The starting design is an 89-residue minibinder against an endonuclease/exonuclease/phosphatase domain-containing protein from Fagales, of which the sequence here may be a single domain.

Target: MNLILSWNVKGLNVVEKRLQIRNLLRTWRPDIVCLQETKLEWIARGIVRSIWSCPYIDWLYLGFKGASGGIVLMWDQRLVEKVEEAVGQFSVSCKFKNVGDMGQI

Starting design: MEALFADDNGVLIRDKDGNEILFVTDEDAYDALPADEKDEELKKLIKEAEEFLKGVKTKNGKPLNGVAVINPDSDDYFWVYAPPLKKKQ

Modelled complex:
């Protein structure tokens, strides 16, 4: 069983929005987070850490350009493993496998 | 599909496989863009995801935009798909 958070954030350049996201992630503790309409051309580790302060977060993204409003998909590598990815012209998808018993003590 | 919590700004849903999805939404309407994936297996999964998203609404009937979770019955893994959303012109 996984908890996925989906949010059309309508821009990540605003400090208030990043704080709102951080607070939501602290409350719900999701395994996977997808944010839409990031309005960012690229997403570096600094942006990811400003939202989800955990060293085990991996991500992939589709940048803000053309018809794309930007998408970032983030996940906790301790909980799920990316086994495949597909980044289309306008979409993002990932195939995940739950981390096995080694992740449960 | 079962709604565990809903208000004007979000919906918590549990799918048939026990995954929970928290949609945090606005009232914006979006036009879906055509899928541009070339892999035939992924195209099939995308069609399933688009049908899933059409069925997801808030308590007051507002449509949701966001991700879909697709769980093939025969595997230990699942897809998370974020569909294309049309950028306002």
């Amino acid at each position: 069983m996984n908890l996925i958070l989906s949010w059309n954030v309508k821009g990540l350049n605003v400090v208030e929005k990043r704080l709102q996201i951080r607070n939501l992630l602290r409350t719900w503790r999701p395994d996977i987070v997808c944010l839409q309409e990031t309005k960012l051309e690229w997403i570096a580790r600094g942006i990811v850490r400003s939202i989800w302060s955990c060293p085990y977060i991996d991500w992939l993204y589709l940048g803000f350009k053309g018809a794309s409003g930007g998408i970032v998909l983030m996940w906790d590598q301790r909980l799920v493993e990316k086994v495949e990815e597909a980044v289309g012209q306008f979409s993002v998808s990932c195939k995940f496998k739950n981390v096995g018993d080694m992740g449960q003590i | 599909m079962e709604a565990l919590f809903a208000d004007d700004n979000g919906v918590l849903i549990r799918d048939k496989d026990g995954n929970e999805i928290l949609f945090v939404t606005d009232e914006d309407a979006y036009d879906a863009l055509p899928a541009d994936e070339k892999d035939e297996e992924l195209k099939k999964l995308i069609k399933e995801a688009e049908e899933f998203l059409k069925g997801v609404k808030t308590k007051n009937g507002k449509p949701l935009n966001g991700v879909a979770v697709i769980n093939p019955d025969s595997d230990d893994y699942f897809w998370v798909y974020a569909p294309p959303l049309k950028k306002k012109q």

The binder sits with two of its strands paired to strands of the target. Binder Glu20, Leu22 and Val24 make backbone hydrogen bonds along target Asn2, Ile4 and Ser6, while binder Phe78, Val80 and Ala82 do the same along target Phe96, Cys94 and Val92. Nearby, binder Asp26 and Asp28 form salt bridges with target Lys10. All structures and binding effects described here are inferred by computation, not observed in experiments.

Trial 1 makes the edit Leu85Glu, which comes out far behind the start in the prediction. The binder's leucine rests against target Gln36, whereas the glutamate variant cannot be placed reliably on the target. A carboxylate is costly to shield from water and may be a poor substitute for that nonpolar contact.

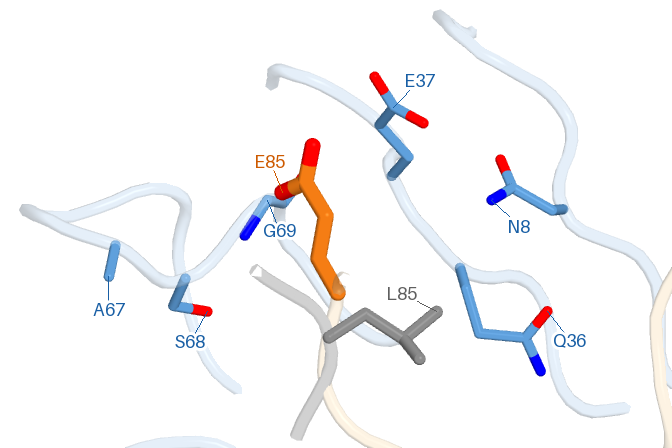
Leu85Glu near target Gln36 and Glu37, with the old side chain gray, the new one orange and target residues blue. Each close-up shows one of several predicted models, with close polar atoms joined by dashes; the discussion ignores those that don't recur across predictions.

Trial 2, Val80Ala, ranks far worse than the start. The binder's valine touches target Phe96 and pairs through its backbone with Cys94; with alanine, the binding mode becomes uncertain. Alanine offers less hydrophobic surface and favors strands less, and either could matter.

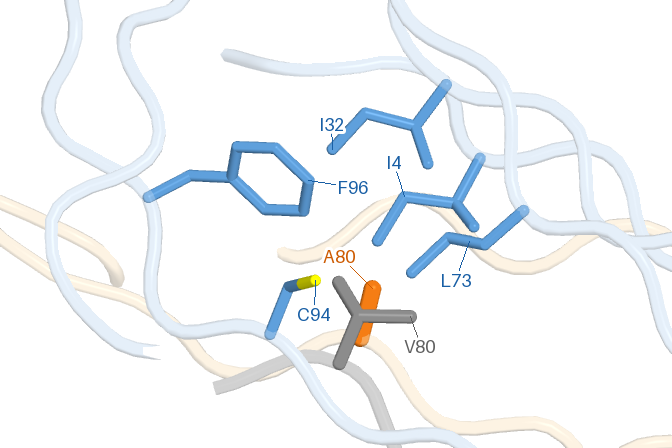
Val80Ala with target Ile4, Ile32, Leu73, Cys94 and Phe96.

Trial 3 combines Ile21Phe with Ala82Ile and is predicted to impair binding. Binder Ile21 lies against target Ile4, and binder Ala82 fits against target Ile71 and Val92. Both replacements add bulk, so crowding may be why no dependable complex emerges, but neither edit can be singled out.

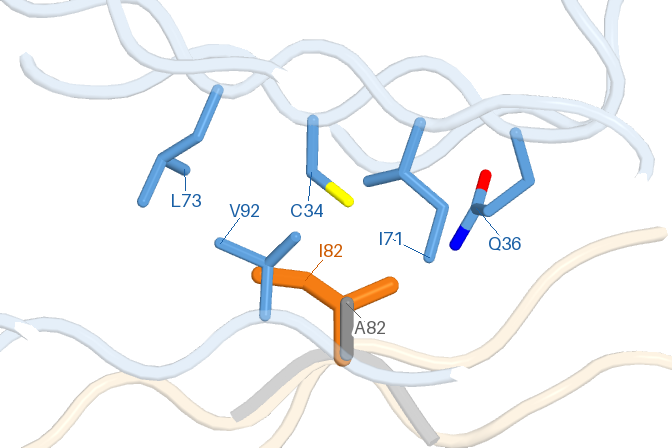
Ala82Ile with target Cys34, Gln36, Ile71, Leu73 and Val92.

In trial 4, Ala68Val comes out far ahead in the prediction and is carried forward. Neither residue at this binder position touches the target steadily. Elsewhere, binder Asp26 even loses its salt bridge to target Lys10, and binder Lys87 its contact with target Phe64, so the contacts do not explain the gain. Valine suits strands and may steady the one it occupies, between the target-facing binder residues Val67 and Val69.

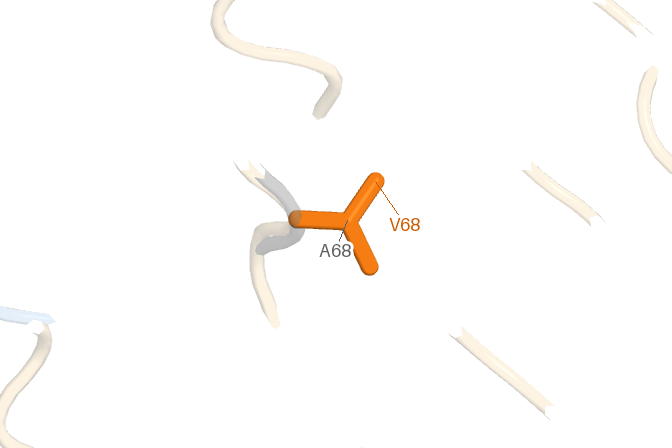
Ala68Val, with no target residue near enough to be drawn.

Trial 5 adds Asn19Asp and Val67Asn, and ranks far worse than the best design so far. Binder Asn19 hydrogen-bonds to the backbone of target Asn2, and binder Val67 just brushes target Ser6 and Gln36. The variant has no trustworthy placement. Aspartate lacks asparagine's side-chain donor, and position 67 turns polar; either change could be responsible.

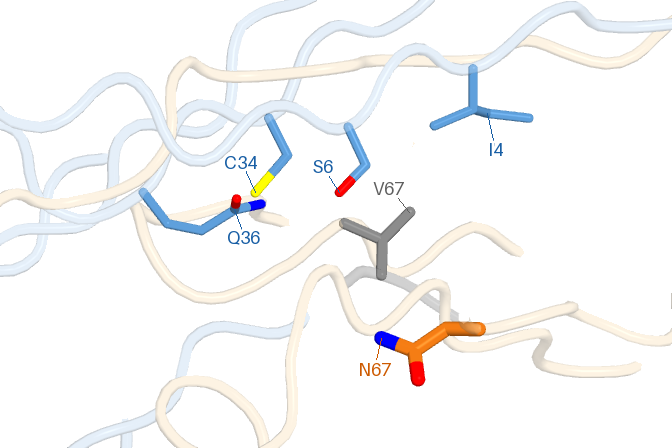
Val67Asn, laid onto the earlier design's pose, with target Ile4, Ser6, Cys34 and Gln36.

Asp76Leu, in trial 6, is predicted to impair binding severely. This binder loop residue only grazes target Phe96, Lys97 and Asn98, which hardly explains why the variant's position becomes uncertain. Aspartate often stabilizes turns, and it may shape the loop leading into the pairing strand.

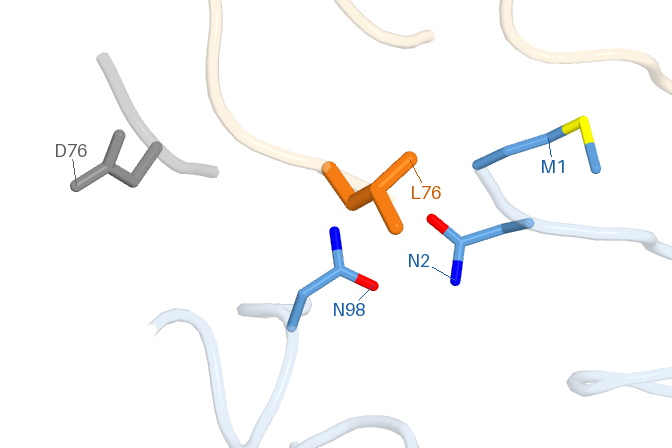
Asp76Leu, laid onto the earlier design's pose, with target Met1, Asn2 and Asn98.

With Glu20Phe, trial 7 falls far behind in the prediction. Binder Glu20 bonds to target Asn2 and Ile4 through its backbone, which phenylalanine could do in principle, yet no clear binding mode results. The contacts leave this unexplained, though a hydrophobic side chain may suit the binder's fold less well here.

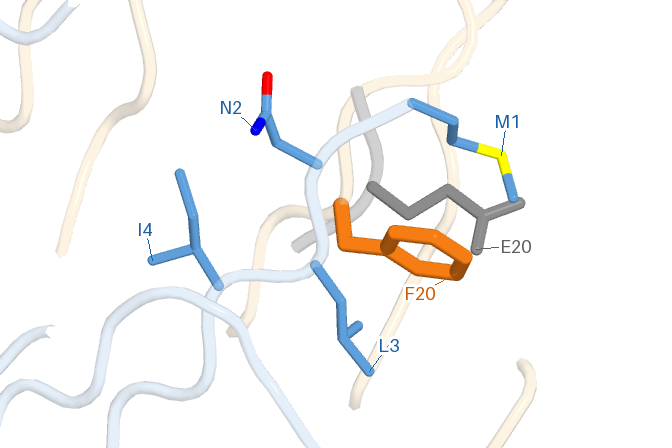
Glu20Phe with target Met1, Asn2, Leu3 and Ile4.

Trial 8 introduces Phe78Gln and ranks much worse. The binder's ring nestles among target Asn2, Ile32 and Phe96, touching both of the target's pairing strands. Glutamine leaves the complex poorly defined, probably because a flexible amide cannot replace that broad nonpolar surface.

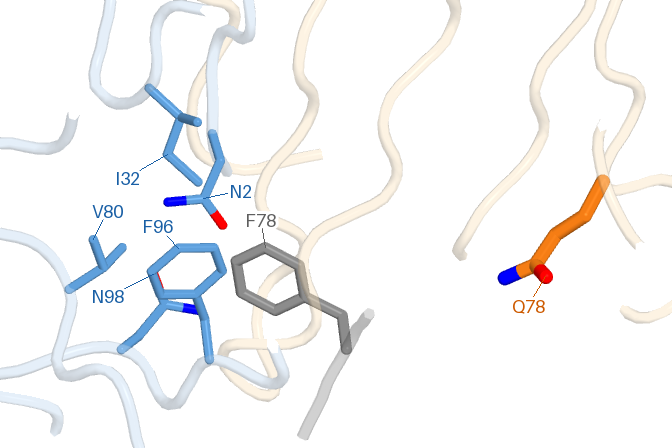
Phe78Gln, laid onto the earlier design's pose, with target Asn2, Ile32, Val80, Phe96 and Asn98.

Trial 9 pairs Glu20Met with Ala82Asn and comes out far behind in the prediction. Both binder positions make backbone bonds, Glu20 with target Asn2 and Ile4, and Ala82 with target Val92. The variant cannot be positioned with confidence. Position 20 again loses its charge and position 82 again grows, but their effects cannot be separated.

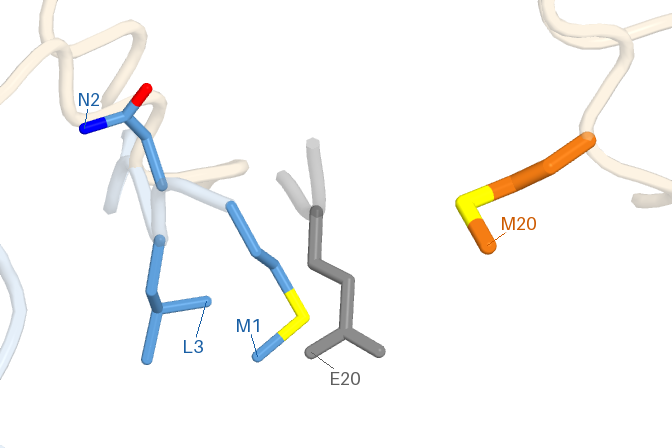
Glu20Met, laid onto the earlier design's pose, with target Met1, Asn2 and Leu3.

Asn19Leu and Glu27Asp together, in trial 10, are predicted to impair binding greatly. Leucine cannot make binder Asn19's side-chain bond to the backbone of target Asn2, while binder Glu27 has only a glancing contact with target Lys10. Losing that bond could account for the uncertain complex, here and in trial 5, although both trials include a second edit.

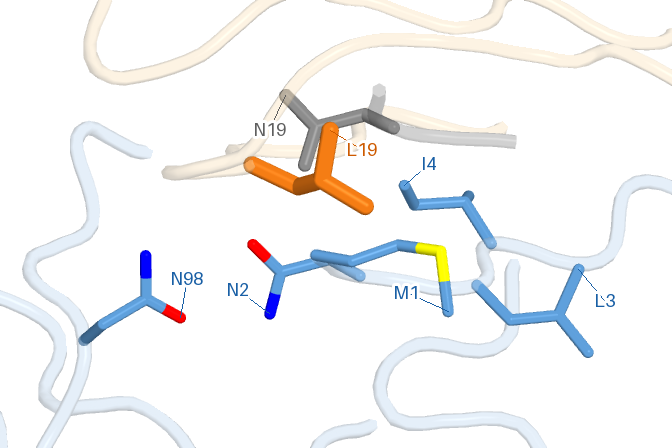
Asn19Leu, laid onto the earlier design's pose, with target Met1, Asn2, Leu3, Ile4 and Asn98.

Trial 11, Leu12Arg, ranks far worse. Binder Leu12 touches target Trp28 in the starting design but only skims target Leu3 in the best design so far. So light a contact says little about why the variant lacks a reliable placement. Arginine may bring charge into hydrophobic surroundings or disturb the binder's own packing.

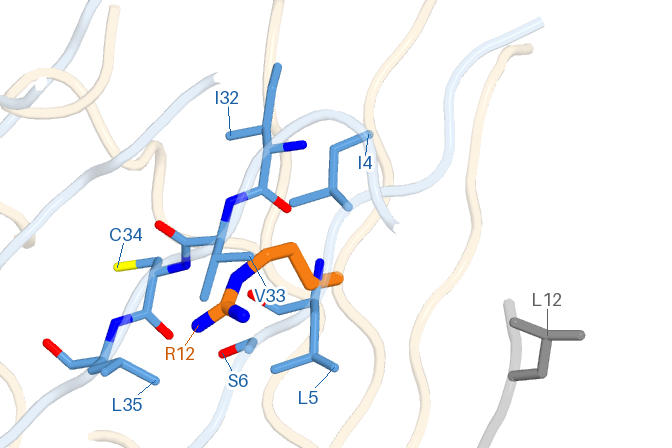
Leu12Arg, laid onto the earlier design's pose, with target Ile4, Leu5, Ser6 and Ile32.

In trial 12, Glu20Leu with Phe78Ile lands far behind in the prediction. The edits alter the binder residue paired with target Asn2 and Ile4, and remove the ring that meets target Asn2, Ile32 and Phe96. The resulting arrangement is uncertain, and this trial cannot tell which edit matters more.

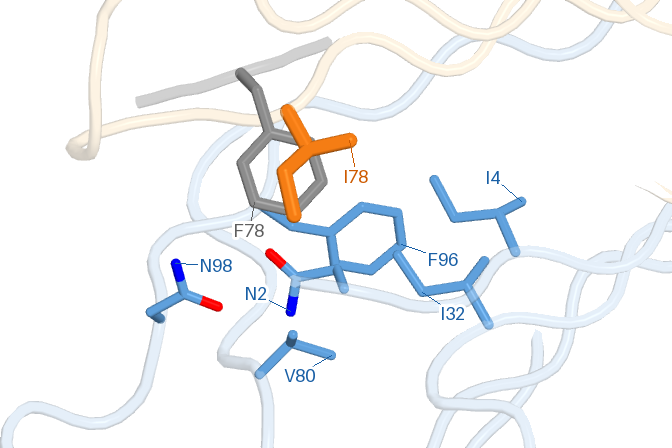
Phe78Ile with target Asn2, Ile4, Ile32, Val80, Phe96 and Asn98.

Trial 13 tests Ile21Arg, which is predicted to impair binding sharply. Binder Ile21 makes a hydrophobic contact with target Ile4, and the arginine variant finds no convincing fit. Taken with the phenylalanine in trial 3, which had a partner edit, this suggests a preference for a compact, branched side chain.

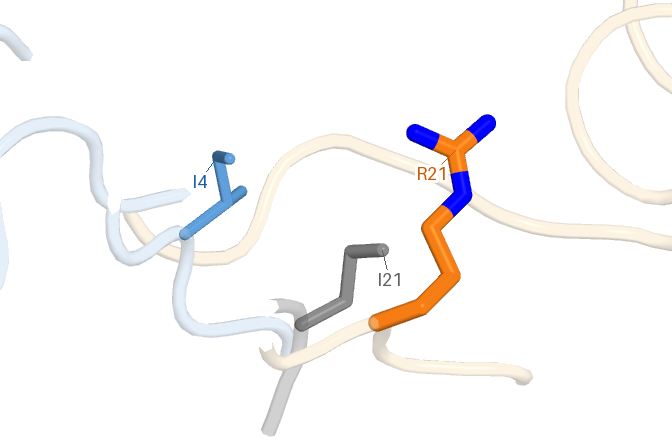
Ile21Arg, laid onto the earlier design's pose, with target Ile4.

Trial 14 brings in Glu37Asp and Pro84Lys, which are predicted to improve binding greatly and are both carried forward. Binder Glu37 has no steady target contact, but the shorter Asp37 hydrogen-bonds to target Ser91. Binder Pro84 leans on target Phe90 and Ser91; Lys84 touches Ser68 and Phe90 and adds a backbone hydrogen bond with Phe90. Unlike proline, lysine has a backbone NH to donate, which may let the strand pairing extend.

Elsewhere, binder Asp26 regains its salt bridge to target Lys10, and binder Tyr30 and Lys38 gain hydrogen bonds to target Asn8 and Ser93, respectively. Neither edit is tested alone, so the credit belongs to the pair.

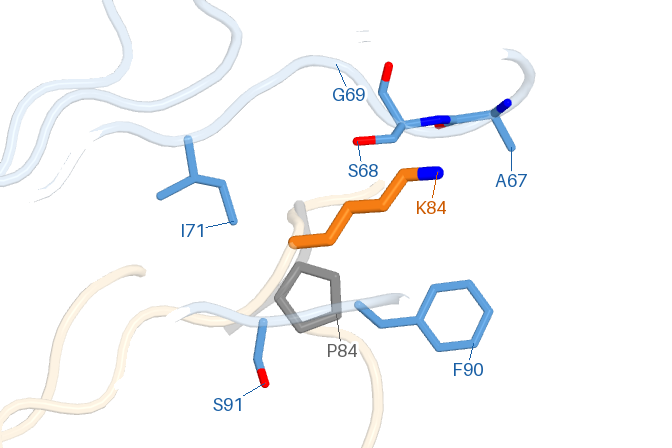
Pro84Lys with target Ser68, Ile71, Phe90 and Ser91.

Trial 15 adds Phe5Tyr and Pro83Phe, and ranks far worse than the best design so far. Binder Phe5 rests on target Trp28, and binder Pro83 lightly meets target Ile71, Phe90 and Ser91. The variant's binding mode is unclear. The added hydroxyl may be unwelcome beside Trp28, or the ring at position 83 may crowd the site and change the backbone's shape.

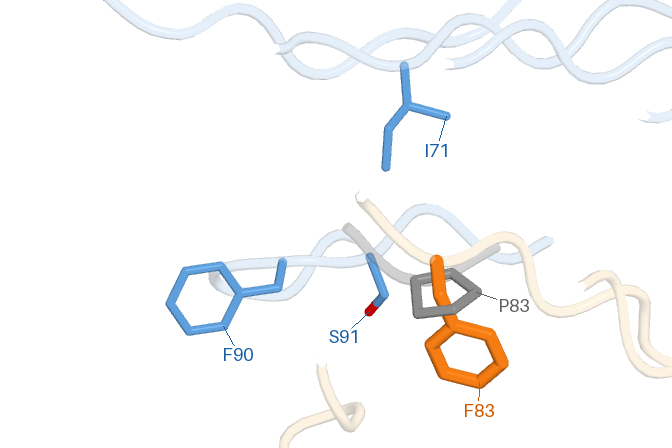
Pro83Phe with target Ile71, Phe90 and Ser91.

Trial 16 makes Phe78Ile on its own, and it comes out far behind in the prediction. The binder's isoleucine keeps the backbone bond with target Phe96 and the contact with Asn2, but loses the packing against Ile32 and Phe96. The salt bridges from binder Asp26 and Asp28 to target Lys10 also disappear, as does the bond from binder Tyr30 to target Asn8. Since glutamine also fares poorly here, the site seems to need the ring's size and shape as well as its hydrophobicity.

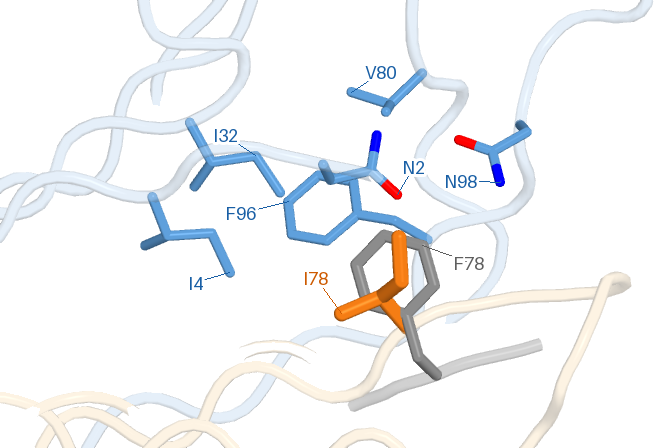
Phe78Ile with target Asn2, Ile4, Ile32, Val80, Phe96 and Asn98.

The best design overall is that of trial 14, carrying Glu37Asp, Ala68Val and Pro84Lys. It ranks far better than the start, and its interface is predicted with confidence.

Final design: MEALFADDNGVLIRDKDGNEILFVTDEDAYDALPADDKDEELKKLIKEAEEFLKGVKTKNGKPLNGVVVINPDSDDYFWVYAPKLKKKQ

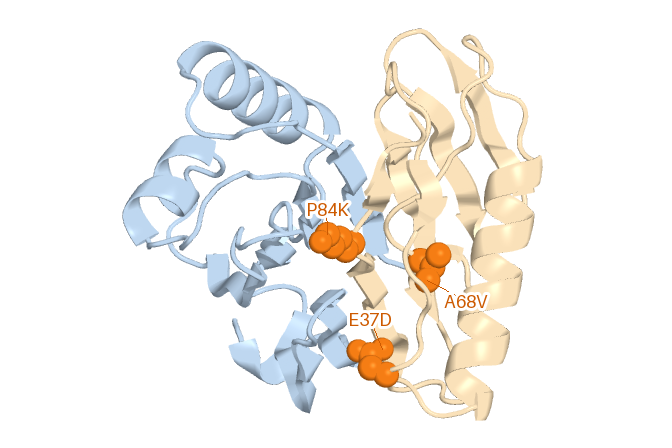
The whole final complex, with the target pale blue, the binder pale orange and side chains that differ from the start as orange spheres.

For this target, the predictions favor a binder that pairs with two strands: binder positions 20 to 24 along target Asn2 to Ser6, and binder positions 78 to 84 along target Phe96 to Phe90. Nonpolar side chains support that pairing. The clearest preferences are phenylalanine at binder position 78 against target Ile32 and Phe96, valine at 80 against Phe96, isoleucine at 21 against Ile4, and leucine at 85 against Gln36. Within the binder, they favor valine over alanine at 68, and the retention of Leu12, Glu20 and Asp76.

They also favor binder Asp37 together with Lys84, reaching target Ser91 and the backbone of Phe90. The best design keeps acidic binder residues 26 and 28 beside target Lys10, though neither is varied. Keeping binder Asn19 and a small residue at 82 looks prudent, but rests only on combined edits. The changes the predictions disfavor are charge at binder positions 12, 21 or 85, smaller side chains at 78 or 80, and hydrophobic replacements at 20 or 76.